# Side-chain changes at the interface of a minibinder with bacterial dUTPase

The target is a bacterial dUTPase, with the sequence: MLNIQKIFEAQDELDSKVVEVHGLEGKSLTGDITQALYVELGELAQEIGFFKYWKKNKKDDKARQYDEWADCMHFMASLGNKYDHVDYVLLGRVKSAMKRDIEHCINNEIAYHILFEELYTTNFNNEYEYAISLALLITIGLKLGMSYEDMEKAYFEKNQVNYDRLNSGY

The starting minibinder has the sequence: MKFESADEQLRVLVSLHKEFARLAKSNLEKLKEKVKKLKEKYGDFFPGMFEFFEELIEELEDEEDDSSRF

Modelled complex:
Amino acid sequence: MLNIQKIFEAQDELDSKVVEVHGLEGKSLTGDITQALYVELGELAQEIGFFKYWKKNKKDDKARQYDEWADCMHFMASLGNKYDHVDYVLLGRVKSAMKRDIEHCINNEIAYHILFEELYTTNFNNEYEYAISLALLITIGLKLGMSYEDMEKAYFEKNQVNYDRLNSGY
Amino acid sequence: MKFESADEQLRVLVSLHKEFARLAKSNLEKLKEKVKKLKEKYGDFFPGMFEFFEELIEELEDEEDDSSRF
Repeated sequence: MLNIQKIFEAQDELDSKVVEVHGLEGKSLTGDITQALYVELGELAQEIGFFKYWKKNKKDDKARQYDEWADCMHFMASLGNKYDHVDYVLLGRVKSAMKRDIEHCINNEIAYHILFEELYTTNFNNEYEYAISLALLITIGLKLGMSYEDMEKAYFEKNQVNYDRLNSGY
Repeated sequence: MKFESADEQLRVLVSLHKEFARLAKSNLEKLKEKVKKLKEKYGDFFPGMFEFFEELIEELEDEEDDSSRF
């Protein structure tokens, strides 16, 4: 099982530092973070290439896919913190229920099209819709071949890159 | 009742979940009616979702009862 609490805590620390460094105290950032998540979902879809019907030889660069998945998780976790959806009882219960139902579907080969479409149409302000969207993103990671350990590693490698960027004065 | 593909099944799962999520924030009585009715048709396909929302309905009803006591 993915250690979501560890990710949310790490993301909250990073986001707090971003707010401090850029003087963003009191600003509502959820709209900007949502747009950033949409951009990263597009970049992940680009690296997967599931929609590129015109290409005969599709690249399958797992390292880039894992890196883009981690970018998506960064903004997803940021939204979870900003909207105060970190209630692990509710998120854990929804994730467990959706995992069970999605695992039944996965044995029948779910297309990436459906997973991304549902993520693009999520109301992230609603905690119940947020919880299913988190399960869908984790499902994309599983379809990429990521273990839960791979997901944690990819997230924290990206988290460190973001700290390094922030410390360098960008 | 059958689904023609896993894609169709996931679309229905997420669509129902999002509808139930909206009702959980706005109209508990309607949520209860829809969950009960749709479980008859879809319960065997999405046991996790229906279990979750049935538990959530119970939790939300307990919150209403506590509020009415005060």

All structures and effects on binding described here come from computed models of the complex, and none has been measured.

## Helix 3 and its neighbours on helix 1

The first mutant combines Ala21 to Glu, Met49 to Gln, Phe52 to Tyr and Leu56 to Arg, and is a poorer predicted binder than the starting design. Originally, binder Ala21 and Leu56 both rest against target Tyr128, Phe52 lies on target Leu90, Arg93 and Val94, and the Met49 backbone hydrogen-bonds to target Asp101. Charged groups may suit the surface of Tyr128 poorly, but the mutant cannot be placed reliably on the target, so its contacts are unknown.

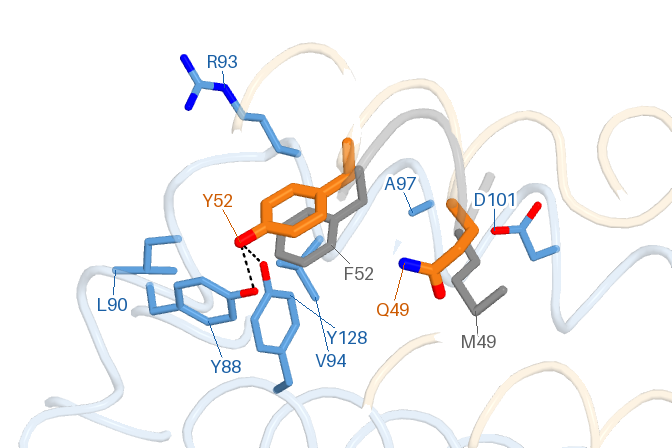
Binder Phe52 to Tyr and Met49 to Gln, with old side chains in gray, new ones in orange, and target residues including Leu90, Arg93, Val94 and Asp101 in blue. In every panel, a dashed line is a polar contact in that particular model; a bond that most other predictions lack is treated as absent in the text.

With Asp7 to Phe, Arg11 to Lys, Pro47 to Tyr and Leu56 to Trp, predicted affinity decreases sharply. In the parent sequence, meaning the best design so far, Asp7 hydrogen-bonds to the backbone of target Ala111 and Arg11 forms a salt bridge with target Glu117. A phenyl ring cannot make that hydrogen bond, and three new aromatic groups may be hard to fit, although no dependable model of the complex confirms this.

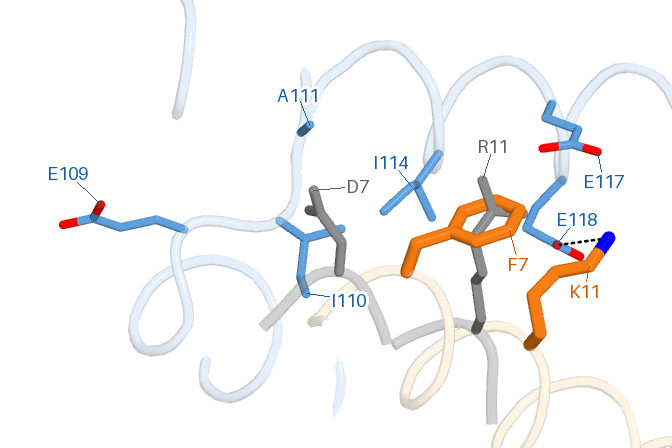
Binder Asp7 to Phe and Arg11 to Lys, near target Ala111, Ile114 and Glu117.

A mutant pairing Ala6 to Val with Phe52 to Tyr is expected to be a weaker binder. Binder Ala6 originally touches target Asn108, and the new binding mode is uncertain. Tyr52 has now appeared in two weaker mutants, suggesting that its hydroxyl is unwelcome near target Leu90 and Val94, but neither tests it alone.

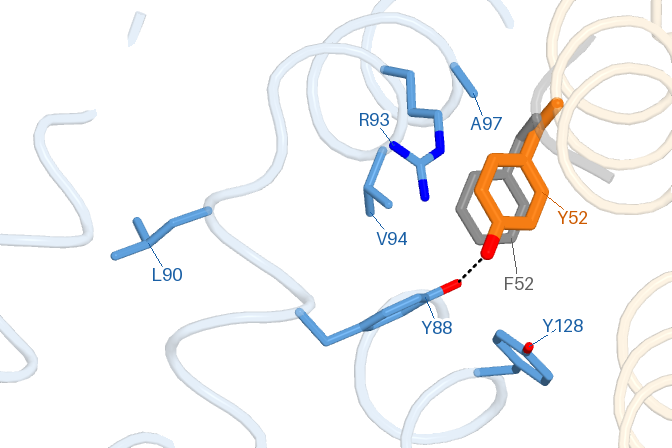
Binder Phe52 to Tyr beside target Leu90, Arg93 and Val94.

Changing Gly48 to Glu leaves predicted affinity about the same. The glycine's backbone hydrogen bond to target Asp101 gives way to contact between the glutamate and target Arg100, while helix 1 loses some packing. These effects may offset one another, and the starting design remains the parent sequence.

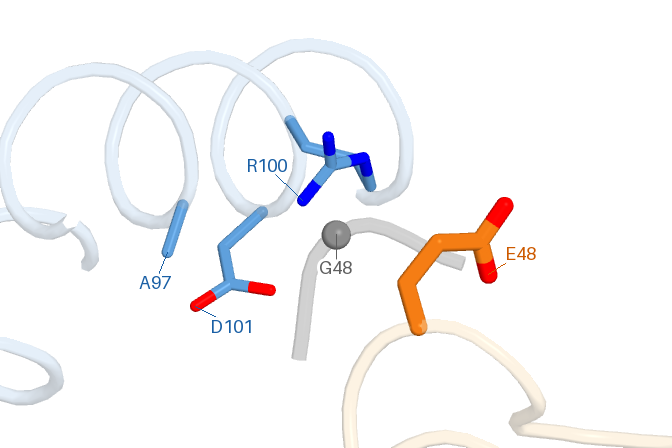
Binder Gly48 to Glu, with target Ala97, Arg100 and Asp101.

## The middle of helix 1

Leu13 to Asn, His17 to Phe, Ala21 to Arg and Glu51 to Asp together make predicted binding much weaker. In the parent sequence, Leu13 contacts target Met98 and Asp101, His17 hydrogen-bonds to the backbone of target Tyr128, and Glu51 pairs with target Arg100. The changes remove a hydrophobic side chain and a polar ring, shorten an acid and add bulk at position 21. Any could matter, and the modelled complex is too uncertain to separate them.

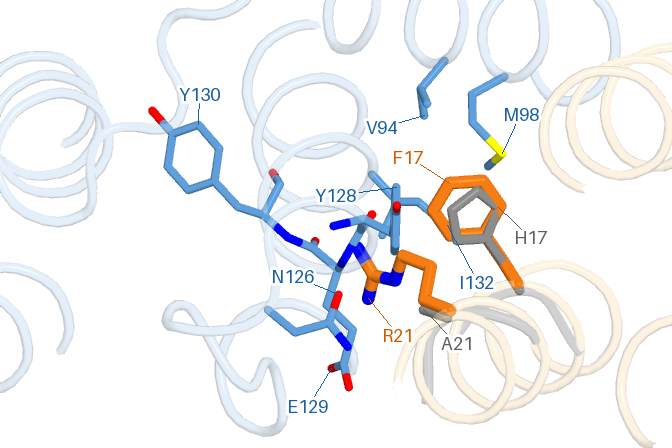
Binder Ala21 to Arg and His17 to Phe, overlaid on the parent pose near target Asn126, Tyr128 and Ile132.

The mutant carrying Arg11 to Phe, His17 to Asn, Ala21 to Val and Leu56 to Val is a far poorer predicted binder. It has no well-defined position on the target. Phenylalanine cannot replace the salt bridge from binder Arg11 to target Glu117, and the branched valines may fit target Tyr128 less well than the small alanine and longer leucine do.

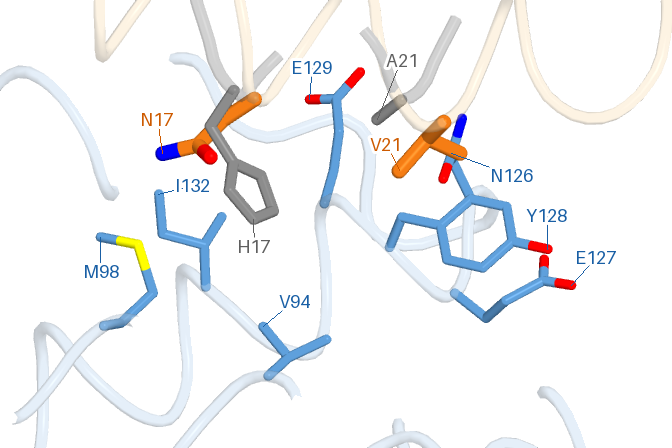
Binder His17 to Asn and Ala21 to Val, superimposed on the parent pose with target Met98, Tyr128 and Ile132.

When Ser15 is changed to Gly, predicted affinity increases. Neither residue makes a persistent contact with the target, although binder Arg22 newly reaches target Glu129. Glycine usually destabilizes a helix, and the local contacts do not explain the gain, which may be indirect. Gly15 is carried forward in the parent sequence.

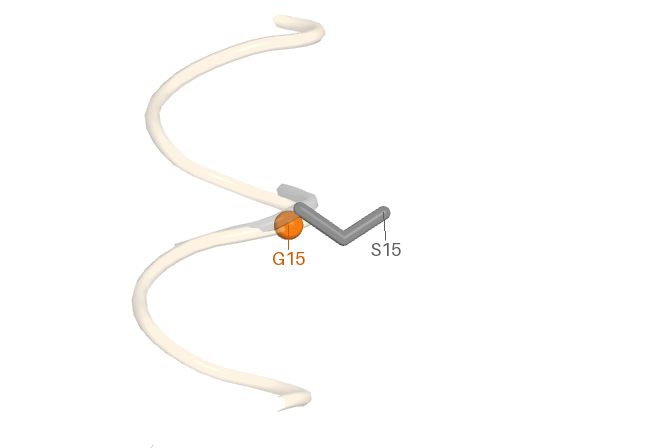
Binder Ser15 to Gly, with no target residue near enough to be drawn.

## The hydrophobic patches around target Ile114 and Val94

Leu10 to Phe together with Asp44 to Glu gives a much better predicted binder. In the parent sequence, Leu10 touches target Cys105 and Ile110. The larger ring reaches a hydrophobic cluster formed by target Met98, Ile102, Ile106, Ile110, Ile114, Leu115 and Leu136. Binder Glu44, on helix 2, only grazes target His104 and Cys105, where the aspartate had no lasting contact. Burial of the ring is the likelier source of the gain, though the two changes are not tested separately. Both join the parent sequence.

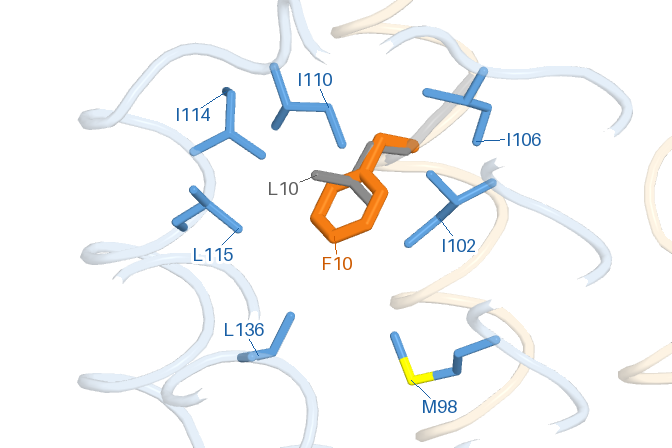
Binder Leu10 to Phe among target Met98, Ile102, Ile110, Ile114, Leu115 and Leu136.

Predicted binding is far weaker for the combination of Asp7 to Pro, Phe10 to Tyr, Phe46 to Leu and Leu56 to Met. No reliable arrangement of the complex emerges. Proline lacks the side-chain group that bonds to target Ala111 and may distort helix 1, while tyrosine would bring a hydroxyl into the nonpolar surroundings of binder Phe10.

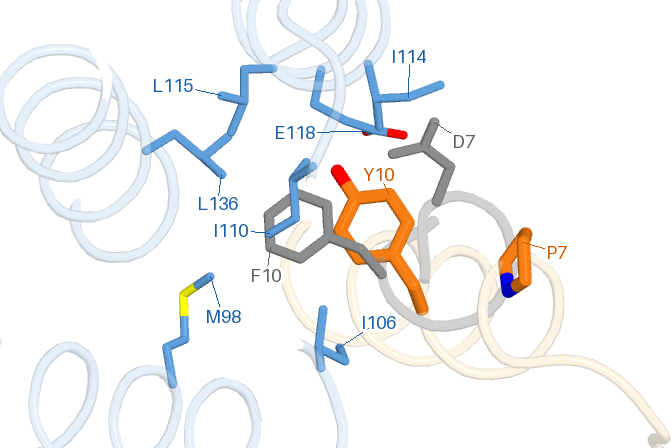
Binder Phe10 to Tyr and Asp7 to Pro, laid over the parent pose beside target Ile110, Ile114 and Leu115.

Glu44 to Asp with Phe52 to Arg causes a large decrease in predicted affinity. The first change restores the starting residue at a marginal contact. The second replaces the ring lying on target Leu90, Arg93 and Val94 with a positive side chain. Lost packing and repulsion from target Arg93 are plausible causes, but the mutant's placement is unresolved.

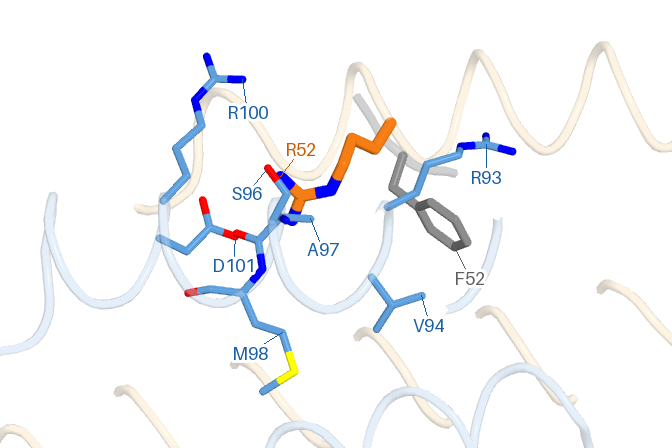
Binder Phe52 to Arg, overlaid on the parent pose with target Arg93, Val94, Ala97 and Arg100.

The single mutant Asp7 to Tyr is expected to be a much weaker binder. The aspartate hydrogen-bonds to the backbone of target Ala111, whereas the tyrosine lies against target Ile110 and Ile114 without that bond. The binder shifts, and its Lys18 loses the salt bridge to target Glu118. This suggests that a polar contact at position 7 helps align helix 1 in a way that aromatic packing cannot.

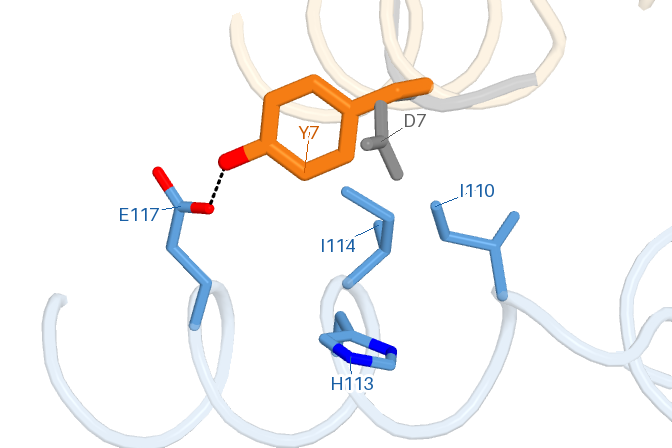
Binder Asp7 to Tyr near target Ile110, His113 and Ile114, with the parent binder laid onto the new pose.

Predicted affinity decreases when Arg11 is changed to Tyr. Arginine runs along target Ile114 and ends in a salt bridge with target Glu117, while tyrosine keeps only a hydrogen bond to that glutamate. Packing around binder Phe10 also rearranges. The site appears to favor a long, positive side chain that supplies both nonpolar contact and charge.

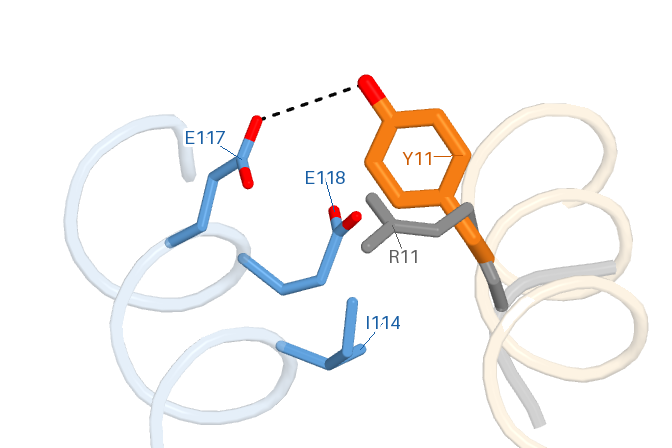
Binder Arg11 to Tyr, with target Ile114, Glu117 and Glu118.

## The acidic surfaces at target Glu118, Glu129 and Asp101

A mutant with Leu13 to His, Lys18 to Gln, Lys25 to Asn and Pro47 to Tyr is a much poorer predicted binder. In the parent sequence, Lys18 forms a salt bridge with target Glu118 and hydrogen-bonds to target Thr121, and Lys25 pairs with target Glu127. Neutral amides would give up both charge pairs. However, the new complex is poorly defined, and disturbing binder Leu13 and Pro47, next to target Asp101 and Arg100, may also contribute.

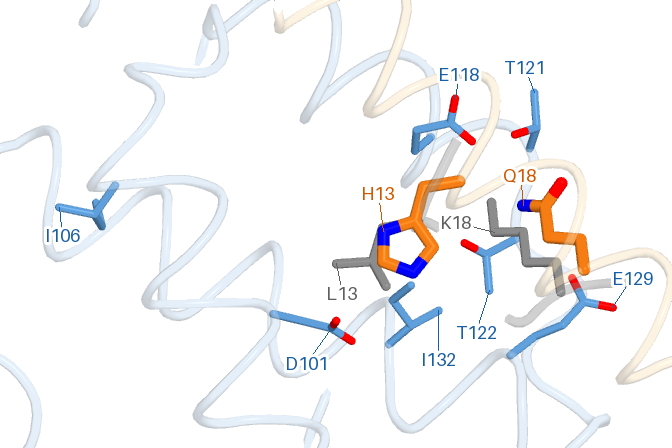
Binder Lys18 to Gln and Leu13 to His, with target Asp101, Glu118, Thr121 and Glu129.

Combining Arg22 to Met with Leu56 to Met makes predicted binding far weaker. Binder Arg22 forms a salt bridge with target Glu129 in the parent sequence, which methionine cannot do, and Leu56 sits against target Tyr128. Without a trustworthy model of the mutant, the lost charge cannot be distinguished from altered packing on the tyrosine.

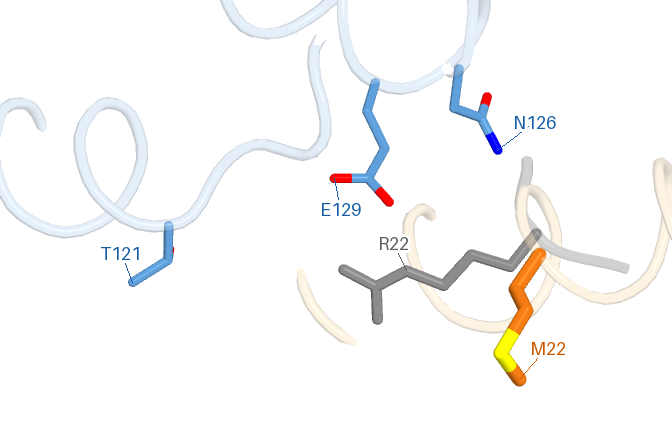
Binder Arg22 to Met near target Thr121, Asn126 and Glu129.

His17 to Gln with Gly48 to Glu has little effect on predicted affinity. Glutamine keeps the histidine's contact with target Ile132, though not with target Met98. Binder Glu48 again trades the backbone bond to target Asp101 for contact with target Arg100. Neither change is kept.

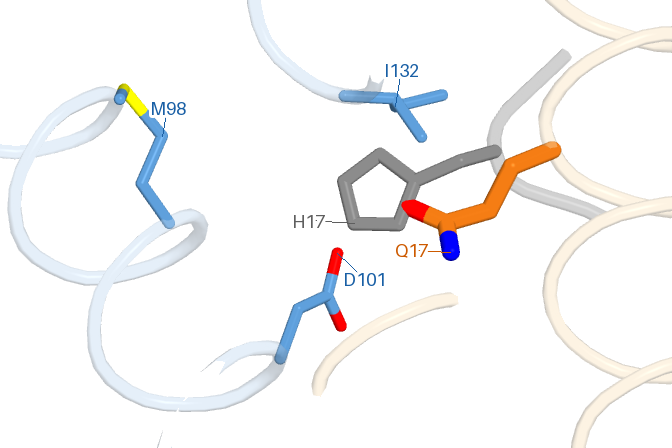
Binder His17 to Gln beside target Met98, Asp101 and Ile132.

Gly48 to Glu alone, now in the parent sequence containing Phe10, also leaves predicted binding essentially unchanged. Its contact moves from target Asp101 to Arg100 as before, and it is not adopted. Comparison with the preceding mutant implies that glutamine at binder position 17 is roughly neutral too.

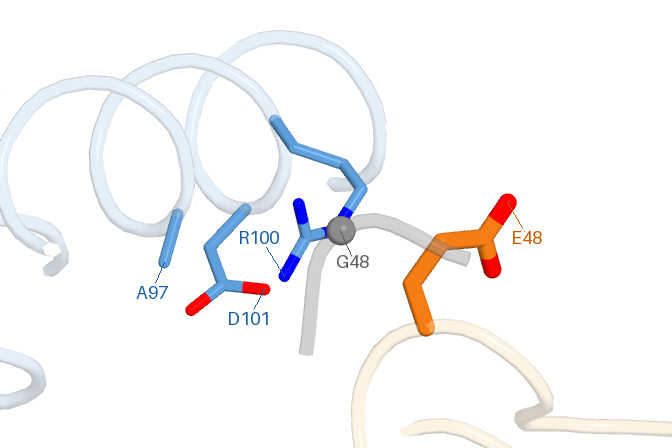
Binder Gly48 to Glu next to target Ala97, Arg100 and Asp101.

With Lys18 to Met, Ala21 to Glu, Phe46 to Val and Leu56 to Phe, predicted affinity decreases greatly. Methionine cannot reproduce the polar bonds from binder Lys18 to target Glu118 and Thr121, and Glu21 would put a negative charge near target Glu129. Both changes seem ill matched to this acidic surface, although the mutant's own contacts cannot be established.

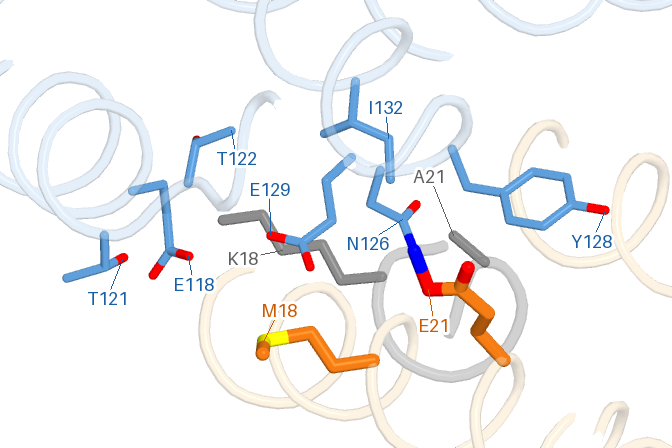
Binder Lys18 to Met and Ala21 to Glu, with target Glu118, Thr121, Tyr128 and Glu129.

## The start of helix 1 and the target loop at Ala111

The mutant bearing Asp7 to Glu, Val14 to Ala, Arg22 to Ser and Glu59 to Asp is expected to be a far weaker binder. Binder Glu7 touches target Ile114 but loses the hydrogen bond to target Ala111, and Ser22 merely brushes target Asn126 in place of the salt bridge to Glu129. Binder Ala14 still meets target Glu118, and Asp59 still pairs with target Arg93. The binder shifts as a whole, possibly because polar anchors are lost toward both ends of helix 1.

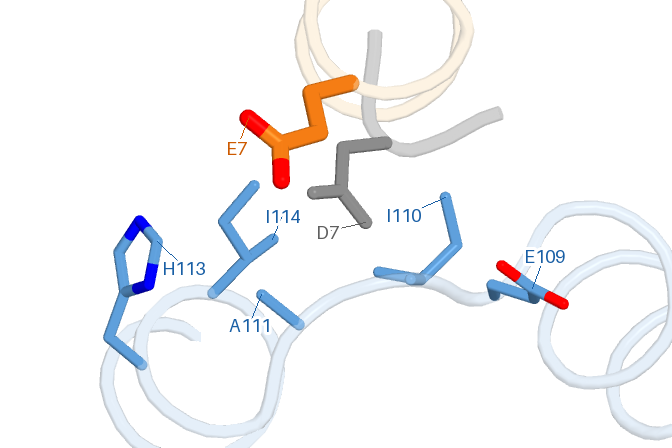
Binder Asp7 to Glu beside target Glu109, Ile110, Ala111 and Ile114.

Ala6 to Lys, Asp7 to Gln, Lys34 to Glu and Phe53 to Tyr together yield a better predicted binder. Binder Gln7 keeps the hydrogen bond to the backbone of target Ala111, adds one to that of Glu109, and contacts target Ile110. An amide can both donate and accept hydrogen bonds, which may suit this loop better than a carboxylate does. Binder Lys6 lies against target Cys105 and Glu109, where alanine made only glancing contact with the target. Binder Tyr53 just reaches target Ile132, and position 34 has no stable contact before or after. The contacts point to positions 6 and 7, but no change is isolated, and all four are kept.

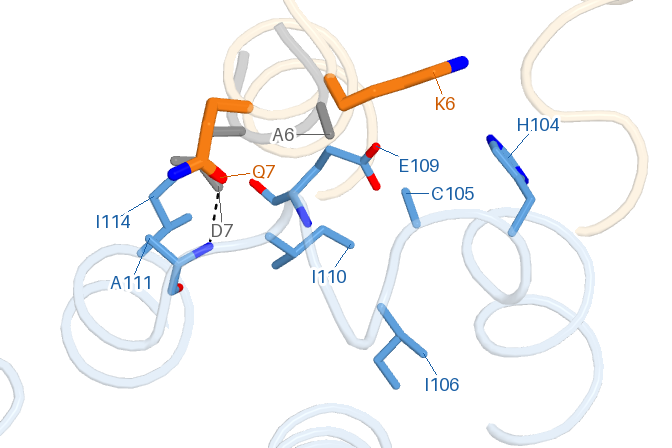
Binder Asp7 to Gln and Ala6 to Lys, with target Cys105, Glu109, Ile110 and Ala111.

## The interface as a whole

This mutant is the best design overall and is expected to be a much stronger binder than the starting design. It carries Ala6 to Lys, Asp7 to Gln, Leu10 to Phe, Ser15 to Gly, Lys34 to Glu, Asp44 to Glu and Phe53 to Tyr, and its interface is modelled with confidence.

Its sequence is: MKFESKQEQFRVLVGLHKEFARLAKSNLEKLKEEVKKLKEKYGEFFPGMFEFYEELIEELEDEEDDSSRF

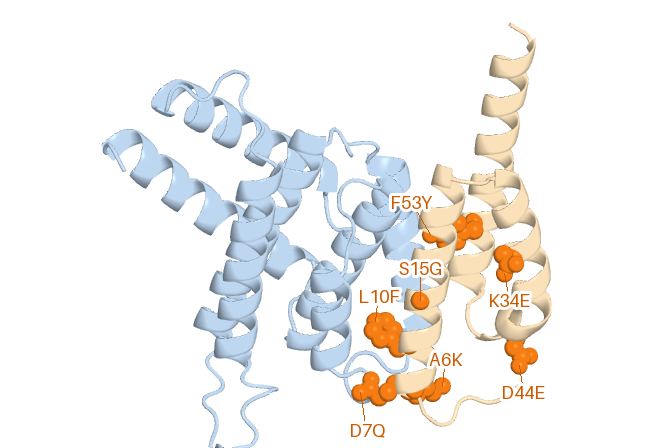
The whole final complex, with the target in pale blue, the binder in pale orange, and side chains that differ from the start as orange spheres.

The predictions favor a helix 1 that sets a hydrophobic anchor between polar contacts. Phenylalanine at binder position 10 fits among target Ile102, Ile110, Ile114 and Leu115. Position 7 is best served by a side chain that hydrogen-bonds to the target loop backbone, as glutamine and aspartate do, and the best design places lysine beside it at position 6. Long, positive side chains at binder positions 11, 18, 22 and 25 match target Glu117, Glu118, Glu129 and Glu127, respectively, although only position 11 is tested alone. Glycine is favored over serine at position 15 for reasons that remain unclear.

On helix 3, the favored designs keep Phe52 against target Leu90 and Val94, Leu56 against target Tyr128, and acidic residues at positions 51, 55 and 59 facing target Arg100 and Arg93. Glutamate at binder position 48 is tolerated without predicted benefit, as is glutamine at position 17 on helix 1.

The clearest changes to avoid are tyrosine at binder positions 7 and 11, each of which weakens predicted binding by itself. On the less direct evidence of combined changes, the predictions also disfavor removing the positive charges of helix 1, adding a polar group at position 10 or 52, enlarging Ala21 and replacing Leu56.